# Reading substitutions in a minibinder against a hemerythrin-like protein

The surface covered by this 68-residue minibinder was a mostly helical patch on a bacterial hemerythrin-like domain-containing protein. Leucine, isoleucine and phenylalanine side chains lay among charged residues and short loops with exposed backbone.

Target sequence: MSRFAWDDSISLNIAAIDDQHKALISWIDALYESVQKCEGEQVIGDVLQKLISYVVMHFNEEERLMLSFNYPVFTSHRQEHDYYVTKLKDLQERFRKGEEISGDTLDFMADWIVCHIKGTDQNFGRFLREIPKK

Starting binder: QNNSIPYFHADPGFRKMVIDMLVQLLMDYFPKKTKANVRYYVKKFVRENPKLNALQLYKKIRDELESQ

Here is the predicted structure of the unmutated complex.
Amino acid sequence: MSRFAWDDSISLNIAAIDDQHKALISWIDALYESVQKCEGEQVIGDVLQKLISYVVMHFNEEERLMLSFNYPVFTSHRQEHDYYVTKLKDLQERFRKGEEISGDTLDFMADWIVCHIKGTDQNFGRFLREIPKK
Amino acid sequence: QNNSIPYFHADPGFRKMVIDMLVQLLMDYFPKKTKANVRYYVKKFVRENPKLNALQLYKKIRDELESQ
Repeated sequence: MSRFAWDDSISLNIAAIDDQHKALISWIDALYESVQKCEGEQVIGDVLQKLISYVVMHFNEEERLMLSFNYPVFTSHRQEHDYYVTKLKDLQERFRKGEEISGDTLDFMADWIVCHIKGTDQNFGRFLREIPKK
Repeated sequence: QNNSIPYFHADPGFRKMVIDMLVQLLMDYFPKKTKANVRYYVKKFVRENPKLNALQLYKKIRDELESQ
């Protein structure tokens, strides 16, 4: 059963970005399910690696779009991306050393990314819709 | 060196993403134009202006469509 699912309140009304956000949420939910089902270190580690790979690709593509549109607050937006990637890689390293992944950690990772999408990403969506004629 | 300005023409997947985004943004701005016509101009300007970034392309295409 899905713990984290897409809903329309998450949408930026930018289809290409929304599609990647849906996939990102699906990877977080897959990690949650693998931990909840006690699927073992190999399975959980593989899902975590795939989540990290997808997050890195997704953030890189958003940043490329922001640069290509001359988004004026790119640097502060990228700092949020860097923070989340750092948290995921720290989690992966602790897991590799034998630490279990807690439910509180999973909730934090999911809540953070949803808040980032609903807040900081909305600023980029608004910027795109309000590009001045001159 | 030039990685700070996206050169989307060399990356087919990213190029398609930029084209689709430009079409969506221009359709939102010009709701009475057809998607086929807007997409034609987006593809044309992307092809003819390989040194422009997405913002520059958006403004150039918007000016073109506005003048029609």

All structures and binding effects here were predicted, and none was measured in an experiment.

At the start, the binder's helix 1 lay across target I14, A16, L65, F69 and L128, while helix 3 met target S68, F69, N70 and I131. Each round was built on and compared with the baseline, meaning the best design so far.

## Round 1: K59->Y

The predicted call on K59->Y was enhanced binding, so it entered the baseline. This helix 3 position only grazed target I131 and K134 with either side chain. Elsewhere, binder F14, M21 and L25 gained packing on target E61, I17 and P132, respectively, while L25 left target L128 and binder R62 lost hydrogen bonds. Any benefit may have been indirect.

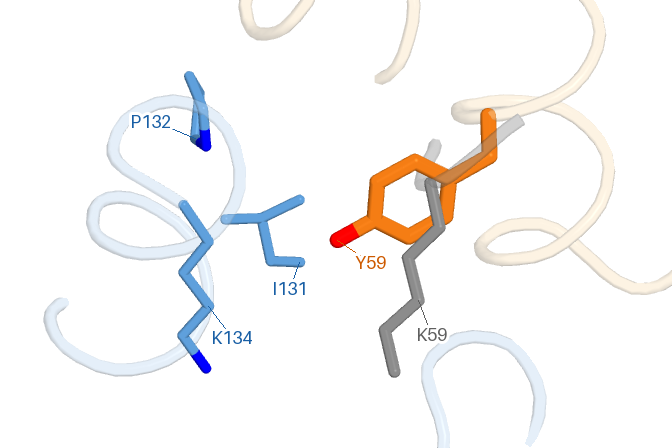
K59->Y beside target I131, P132 and K134, with the old side chain gray, the new one orange and target residues blue. The close-ups each come from a single predicted structure, whose polar contacts are dashed; the text follows the consensus of the predictions, so the two can differ.

## Round 2: I5->S

With I5->S applied, predicted binding was maintained, and the baseline stood. In the binder's N-terminal loop, isoleucine had no lasting target contact, and serine merely brushed target R64. There was apparently little hydrophobic packing to lose.

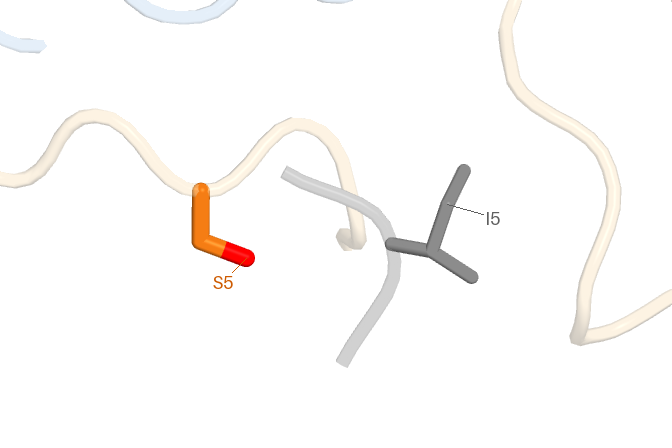
I5->S, with the old binder laid onto the new pose and no target residue near enough to draw.

## Round 3: Y58->F

The model returned essentially unaltered binding for Y58->F, which was not kept. Both rings packed from helix 3 against target I131, and phenylalanine also reached P132. This suggested that the tyrosine hydroxyl contributed little beside these nonpolar residues.

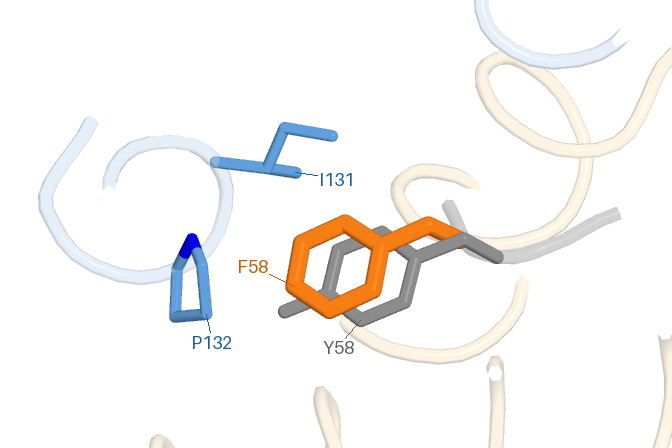
Y58->F with target I131 and P132.

## Round 4: F8->E, M17->Q, Q24->E, Y59->A

Once the binder took on F8->E, M17->Q, Q24->E and Y59->A, its expected engagement was severely impaired, and the set was dropped. The variant could not be placed reliably on the target.

Binder F8 and Y59 had been peripheral, but on helix 1, M17 had packed against target A16, I17, Q20, E61 and L65, and Q24 had hydrogen-bonded to the backbone of target N13 and A15. Glutamine is more polar than methionine, and glutamate lacks an amide donor, so either could have hurt.

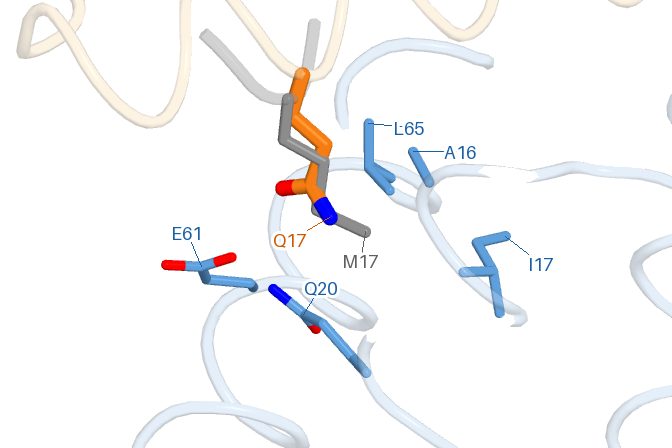
M17->Q with target A16, I17, Q20, E61 and L65.

## Round 5: M21->I

For M21->I, the prediction was stronger binding, and it was carried forward. From helix 1, methionine had contacted target I14, I17, L65, F69 and L128. Isoleucine occupied the same hydrophobic patch, trading L128 for A16. A compact, beta-branched side chain may fit here with less flexibility to surrender on binding.

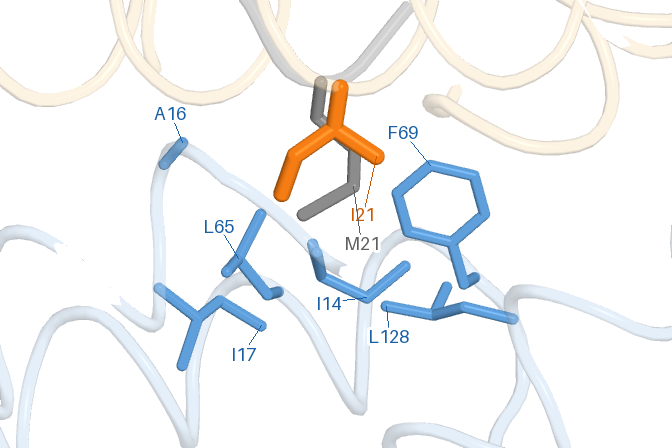
M21->I among target I14, A16, I17, L65, F69 and L128.

## Round 6: N53->Y

With N53->Y in place, modelled binding was reduced, so asparagine stayed. In the loop before helix 3, it had rested on target S68 and hydrogen-bonded to N70. Tyrosine kept only the packing, and binder L55 also lost touch with target N70. New contacts with target P132 apparently did not compensate for losing a short, well-placed amide.

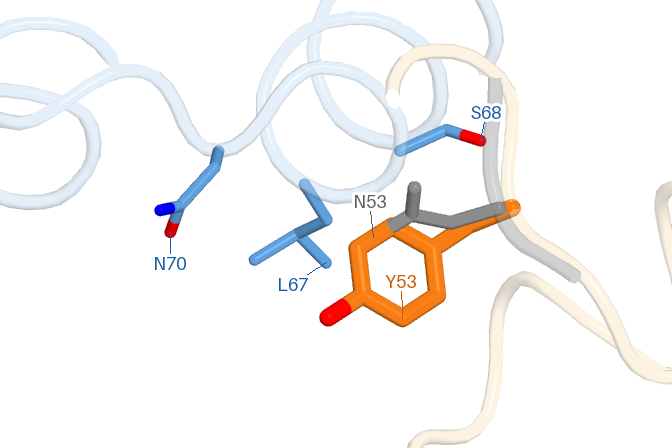
N53->Y with target L67, S68 and N70.

## Round 7: F8->V

The computed result for F8->V was little change in binding, and the baseline held. Either loop residue only skimmed target S68, so the aromatic ring seemed dispensable. Binder F14 lost its packing on target E61 without evident cost.

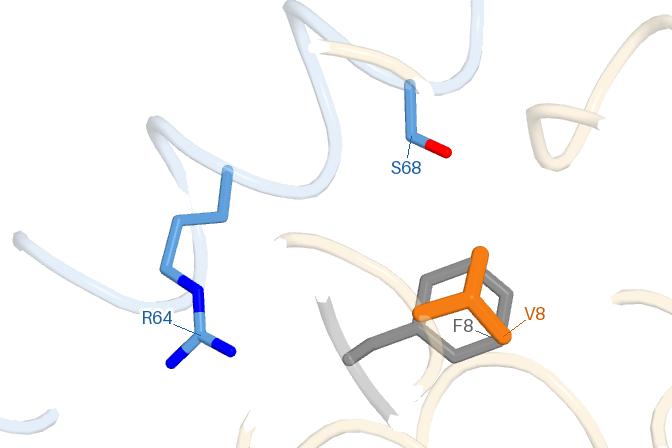
F8->V near target R64 and S68.

## Round 8: I21->H

When the binder took on I21->H, predicted engagement fell sharply, and isoleucine was retained. Histidine touched target I14, F69 and L128 but gave up A16, I17 and L65. Binder M17 also came away from target Q20 and L65. A flat, polar imidazole probably suited this greasy patch poorly, since burying it sacrifices hydrogen bonds to water.

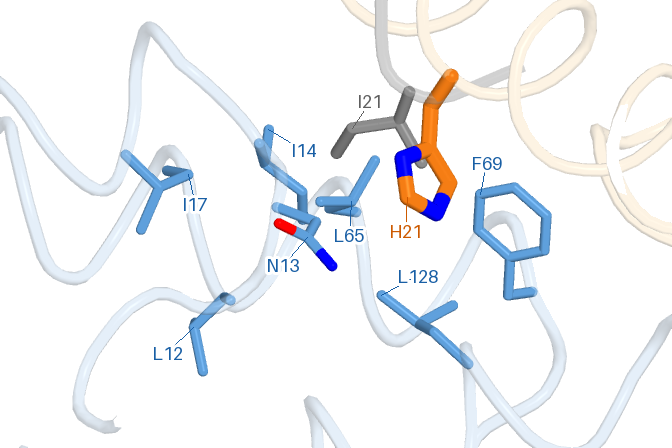
I21->H among target residues including I14, I17, L65, F69 and L128.

## Round 9: I5->S, P6->G, F8->V, Q56->E

The predicted call on I5->S, P6->G, F8->V and Q56->E was improved binding, and all four joined the baseline. In the N-terminal loop, G6 made a backbone hydrogen bond to target S68, where proline had made no stable contact. Binder S5 and V8 only grazed the target, and position 56 on helix 3 stayed out of contact.

Glycine's flexibility plausibly let the loop settle. I5->S and F8->V had been neutral on earlier baselines, but P6->G was never isolated, so the credit belonged to the set.

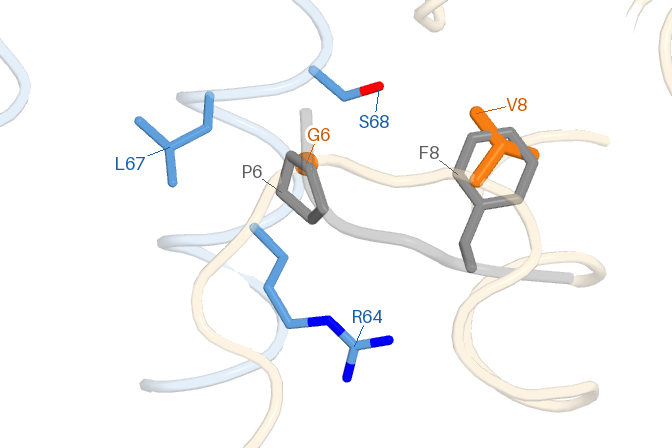
P6->G and F8->V with target R64, L67 and S68.

## Round 10: G6->A, I21->L, L55->E, R62->K

With G6->A, I21->L, L55->E and R62->K applied, computed binding was greatly reduced, and none was kept. Binder A6 replaced the hydrogen bond to target S68 with packing, and L21 exchanged target A16 and I17 for L128. On helix 3, E55 hydrogen-bonded to target N70 but left I131, while K62 lost arginine's bond to the target K134 backbone. A carboxylate against target F69 may have been costly, though the causes could not be separated.

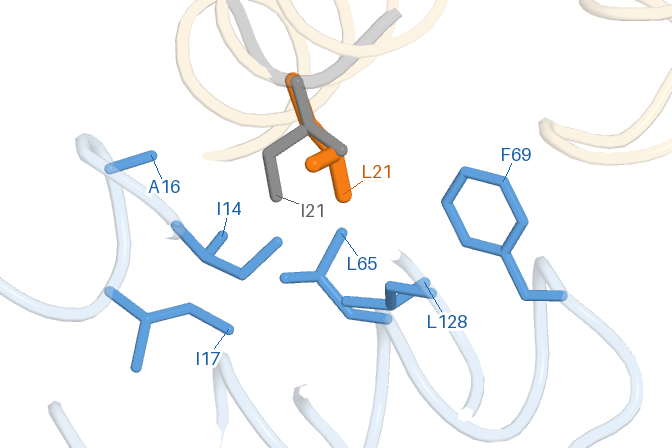
I21->L with target I14, A16, I17, L65, F69 and L128.

## Round 11: N3->Q, V8->S, D11->Y, F14->H

The model gave weaker binding for N3->Q, V8->S, D11->Y and F14->H, leaving the baseline intact. Binder Y11 and H14 formed hydrogen bonds to target N60 and E61, respectively. However, target R64 lost its salt bridge with binder D11 and its hydrogen bond with N3, and binder positions 6 and 8 let go of target S68. The new polar contacts seemingly could not repay a looser loop.

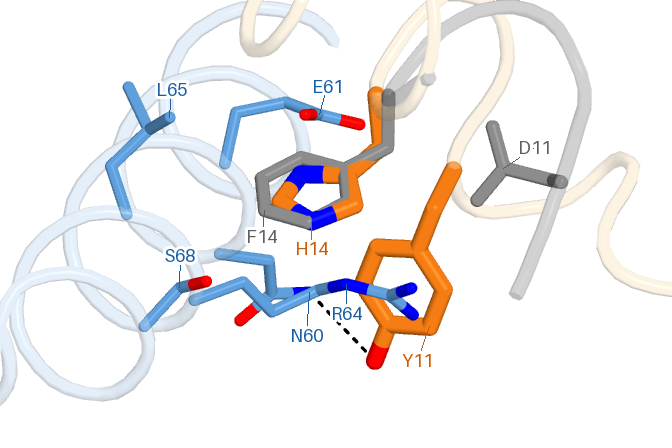
F14->H and D11->Y with target N60, E61, R64, L65 and S68.

## Round 12: M17->L, I19->V, Q24->D, N49->D

After the binder took on M17->L, I19->V, Q24->D and N49->D, expected engagement was preserved, and the baseline stayed. Binder L17 retained only target E61 and L65, and D24 bonded to the backbone of target A15 but no longer N13. Binder positions 19 and 49 remained off the interface. Some of the reach of M17 and Q24 thus seemed expendable, at least in this combination.

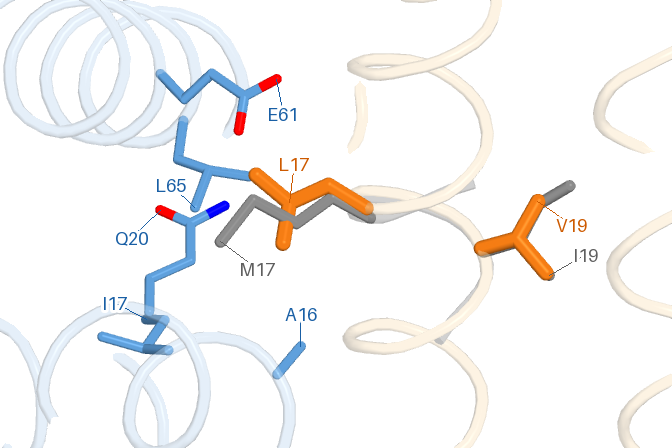
M17->L and I19->V with target A16, I17, Q20, E61 and L65.

## Round 13: L55->P

For L55->P, the prediction was reduced binding, so leucine remained. Near the start of helix 3, it had made a backbone-to-backbone hydrogen bond with target S68 and packed against F69, N70 and I131. Proline kept only F69. Its missing backbone NH and shorter reach probably explained the decline, despite some new contacts elsewhere.

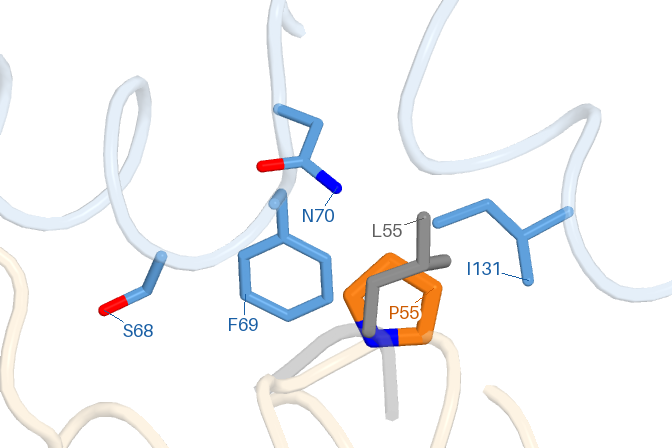
L55->P with target S68, F69, N70 and I131.

## Round 14: S5->E

With S5->E applied, modelled binding held steady, and the substitution was not adopted. Serine had lightly touched target R64 and L67, whereas glutamate brushed only L67. The added charge found no salt bridge, consistent with a tolerant loop position.

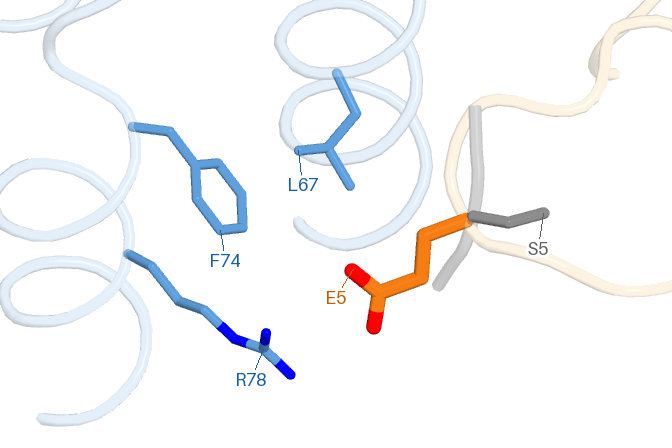
S5->E with target L67, F74 and R78.

## Round 15: A10->E, D11->M, L22->F, Q24->Y

The computed result for A10->E, D11->M, L22->F and Q24->Y was much weaker binding, and the set was discarded. The salt bridge to target R64 moved from binder position 11 to 10, and F22 still met target F69. Binder Y24 packed on target N13 and R129 but lost glutamine's backbone bonds, while binder I21 slipped off target A16 and I17. The bulkier rings may have displaced helix 1, although neither was tested alone.

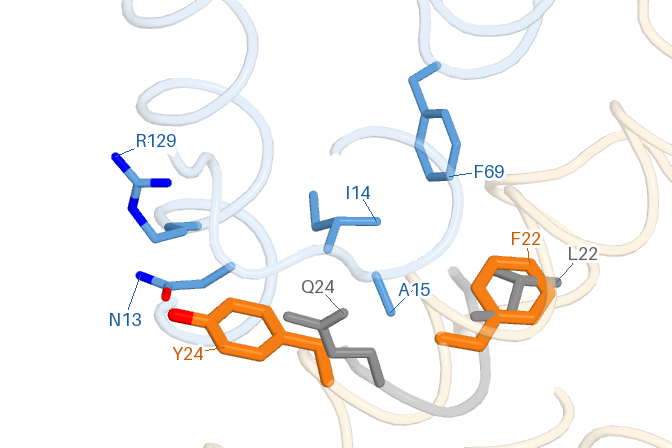
Q24->Y and L22->F with target N13, I14, A15, F69 and R129.

## Round 16: S5->E, F14->Q, I21->K, Q24->N

Once the binder carried S5->E, F14->Q, I21->K and Q24->N, predicted engagement was heavily impaired, and the baseline stood. No trustworthy bound arrangement emerged. S5->E had been neutral alone, which pointed toward helix 1. Lysine in the hydrophobic patch was a likely liability, but removing the ring from target R64 and L65 or shortening the amide beside target N13 could also have contributed.

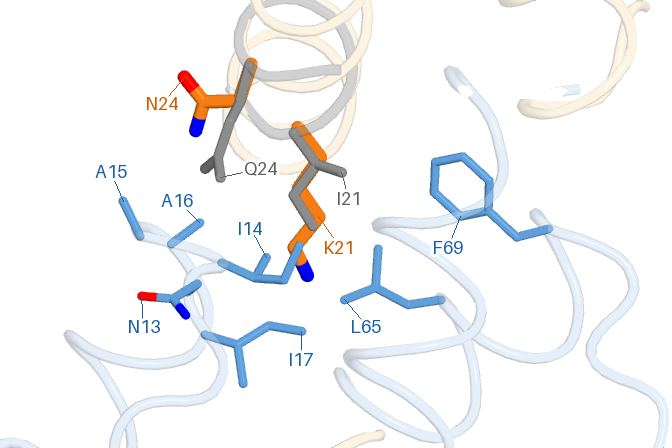
I21->K and Q24->N, laid onto the earlier design's pose, with target N13 through I17, L65 and F69.

## Round 17: F14->M

The predicted call on F14->M was weaker binding, so phenylalanine stayed. Both residues packed from helix 1 on target R64 and L65, and only binder I21's contact with target A16 was lost, so the contacts explained little. A broad, rigid ring may cover the arginine's aliphatic stem and the leucine better than a flexible chain.

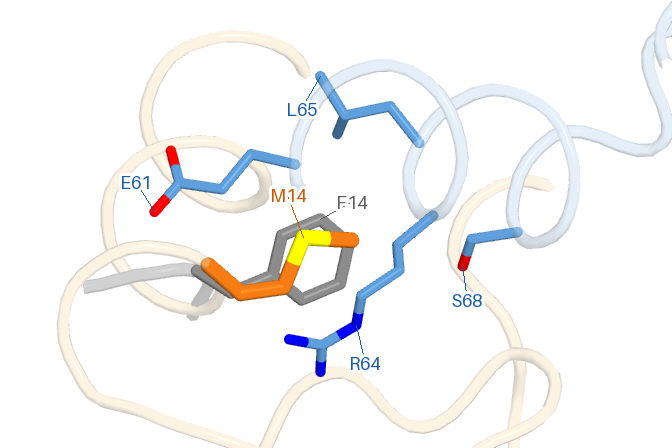
F14->M with target E61, R64, L65 and S68.

## Round 18: I21->V

With I21->V applied, predicted binding was maintained, and the baseline kept isoleucine. Valine held target L65 and F69 while losing I14, A16 and I17. Together with the methionine and histidine results, this suggested that nonpolar, beta-branched character mattered more than reaching the whole patch.

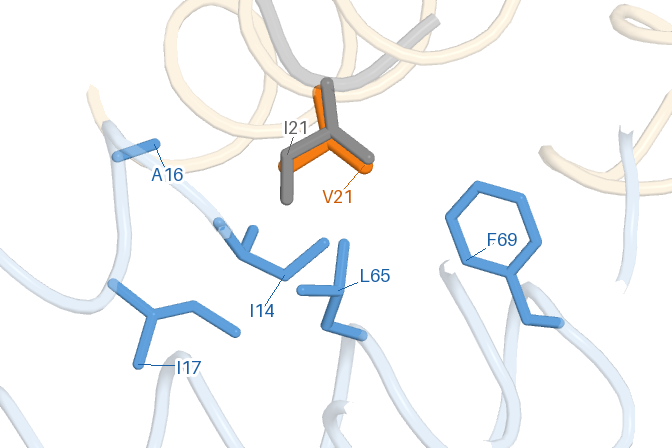
I21->V with target I14, A16, I17, L65 and F69.

## Round 19: D11->S, V18->F, D28->P, A54->I

The model returned greatly impaired binding for D11->S, V18->F, D28->P and A54->I, and none was carried forward. With no dependable complex, only the old contacts offered clues. Binder A54 had sat against target S68 and F69, and V18 beside target L65, so larger residues may have clashed. Serine also removed the charge paired with target R64, and proline could have distorted helix 1 near target P132.

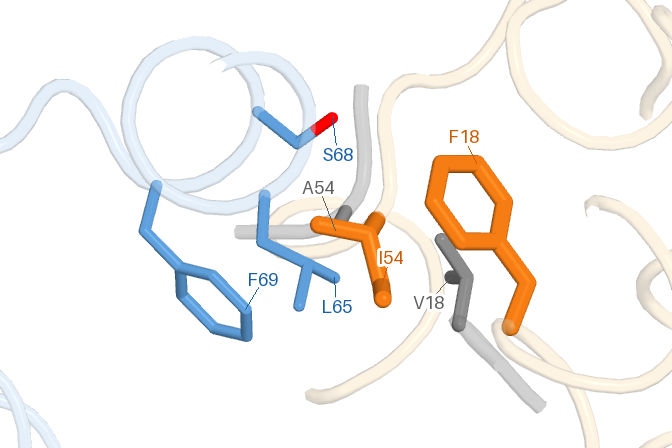
A54->I and V18->F with target L65, S68 and F69.

## The best design and what this target wants

The best design was the round 9 baseline, carrying I5->S, P6->G, F8->V, M21->I, Q56->E and K59->Y. It was predicted to bind far better than the start.

Final binder: QNNSSGYVHADPGFRKMVIDILVQLLMDYFPKKTKANVRYYVKKFVRENPKLNALELYYKIRDELESQ

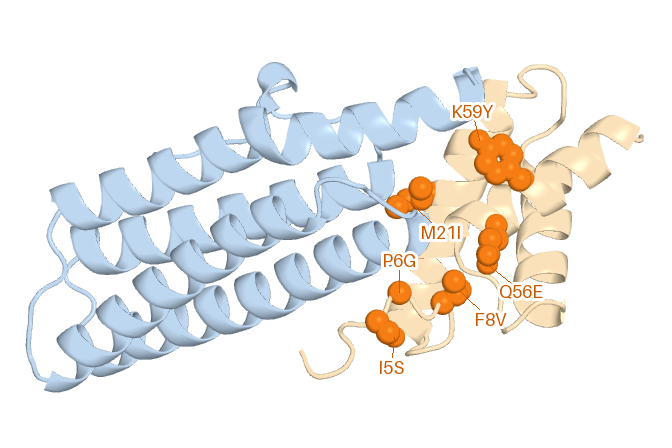
The whole final complex, with the target pale blue, the binder pale orange and side chains that differ from the start as orange spheres.

The predictions favored a nonpolar helix 1 face over target L65 and F69. Binder position 21 did best with isoleucine or valine, and position 14 preferred phenylalanine to methionine. Position 17 accepted methionine or, in one combination, leucine, while L22 and L25 completed the packing on target F69.

Around that center, they favored close polar contacts: binder N53 bonded to target N70, with the backbones of A54 and L55 meeting target S68. Either tyrosine or phenylalanine served at binder position 58. The best design also paired binder D11 with target R64, G6 with target S68, and Q24 with the target backbone, although those positions were only changed in groups. Binder positions 5 and 8 were tolerant, and tyrosine beat lysine at 59 for no clear structural reason.

The predictions argued against histidine at binder position 21, tyrosine at 53 and proline at 55. Less directly, they disfavored charge at 21 or 55 and extra bulk at 18, 22, 24 or 54.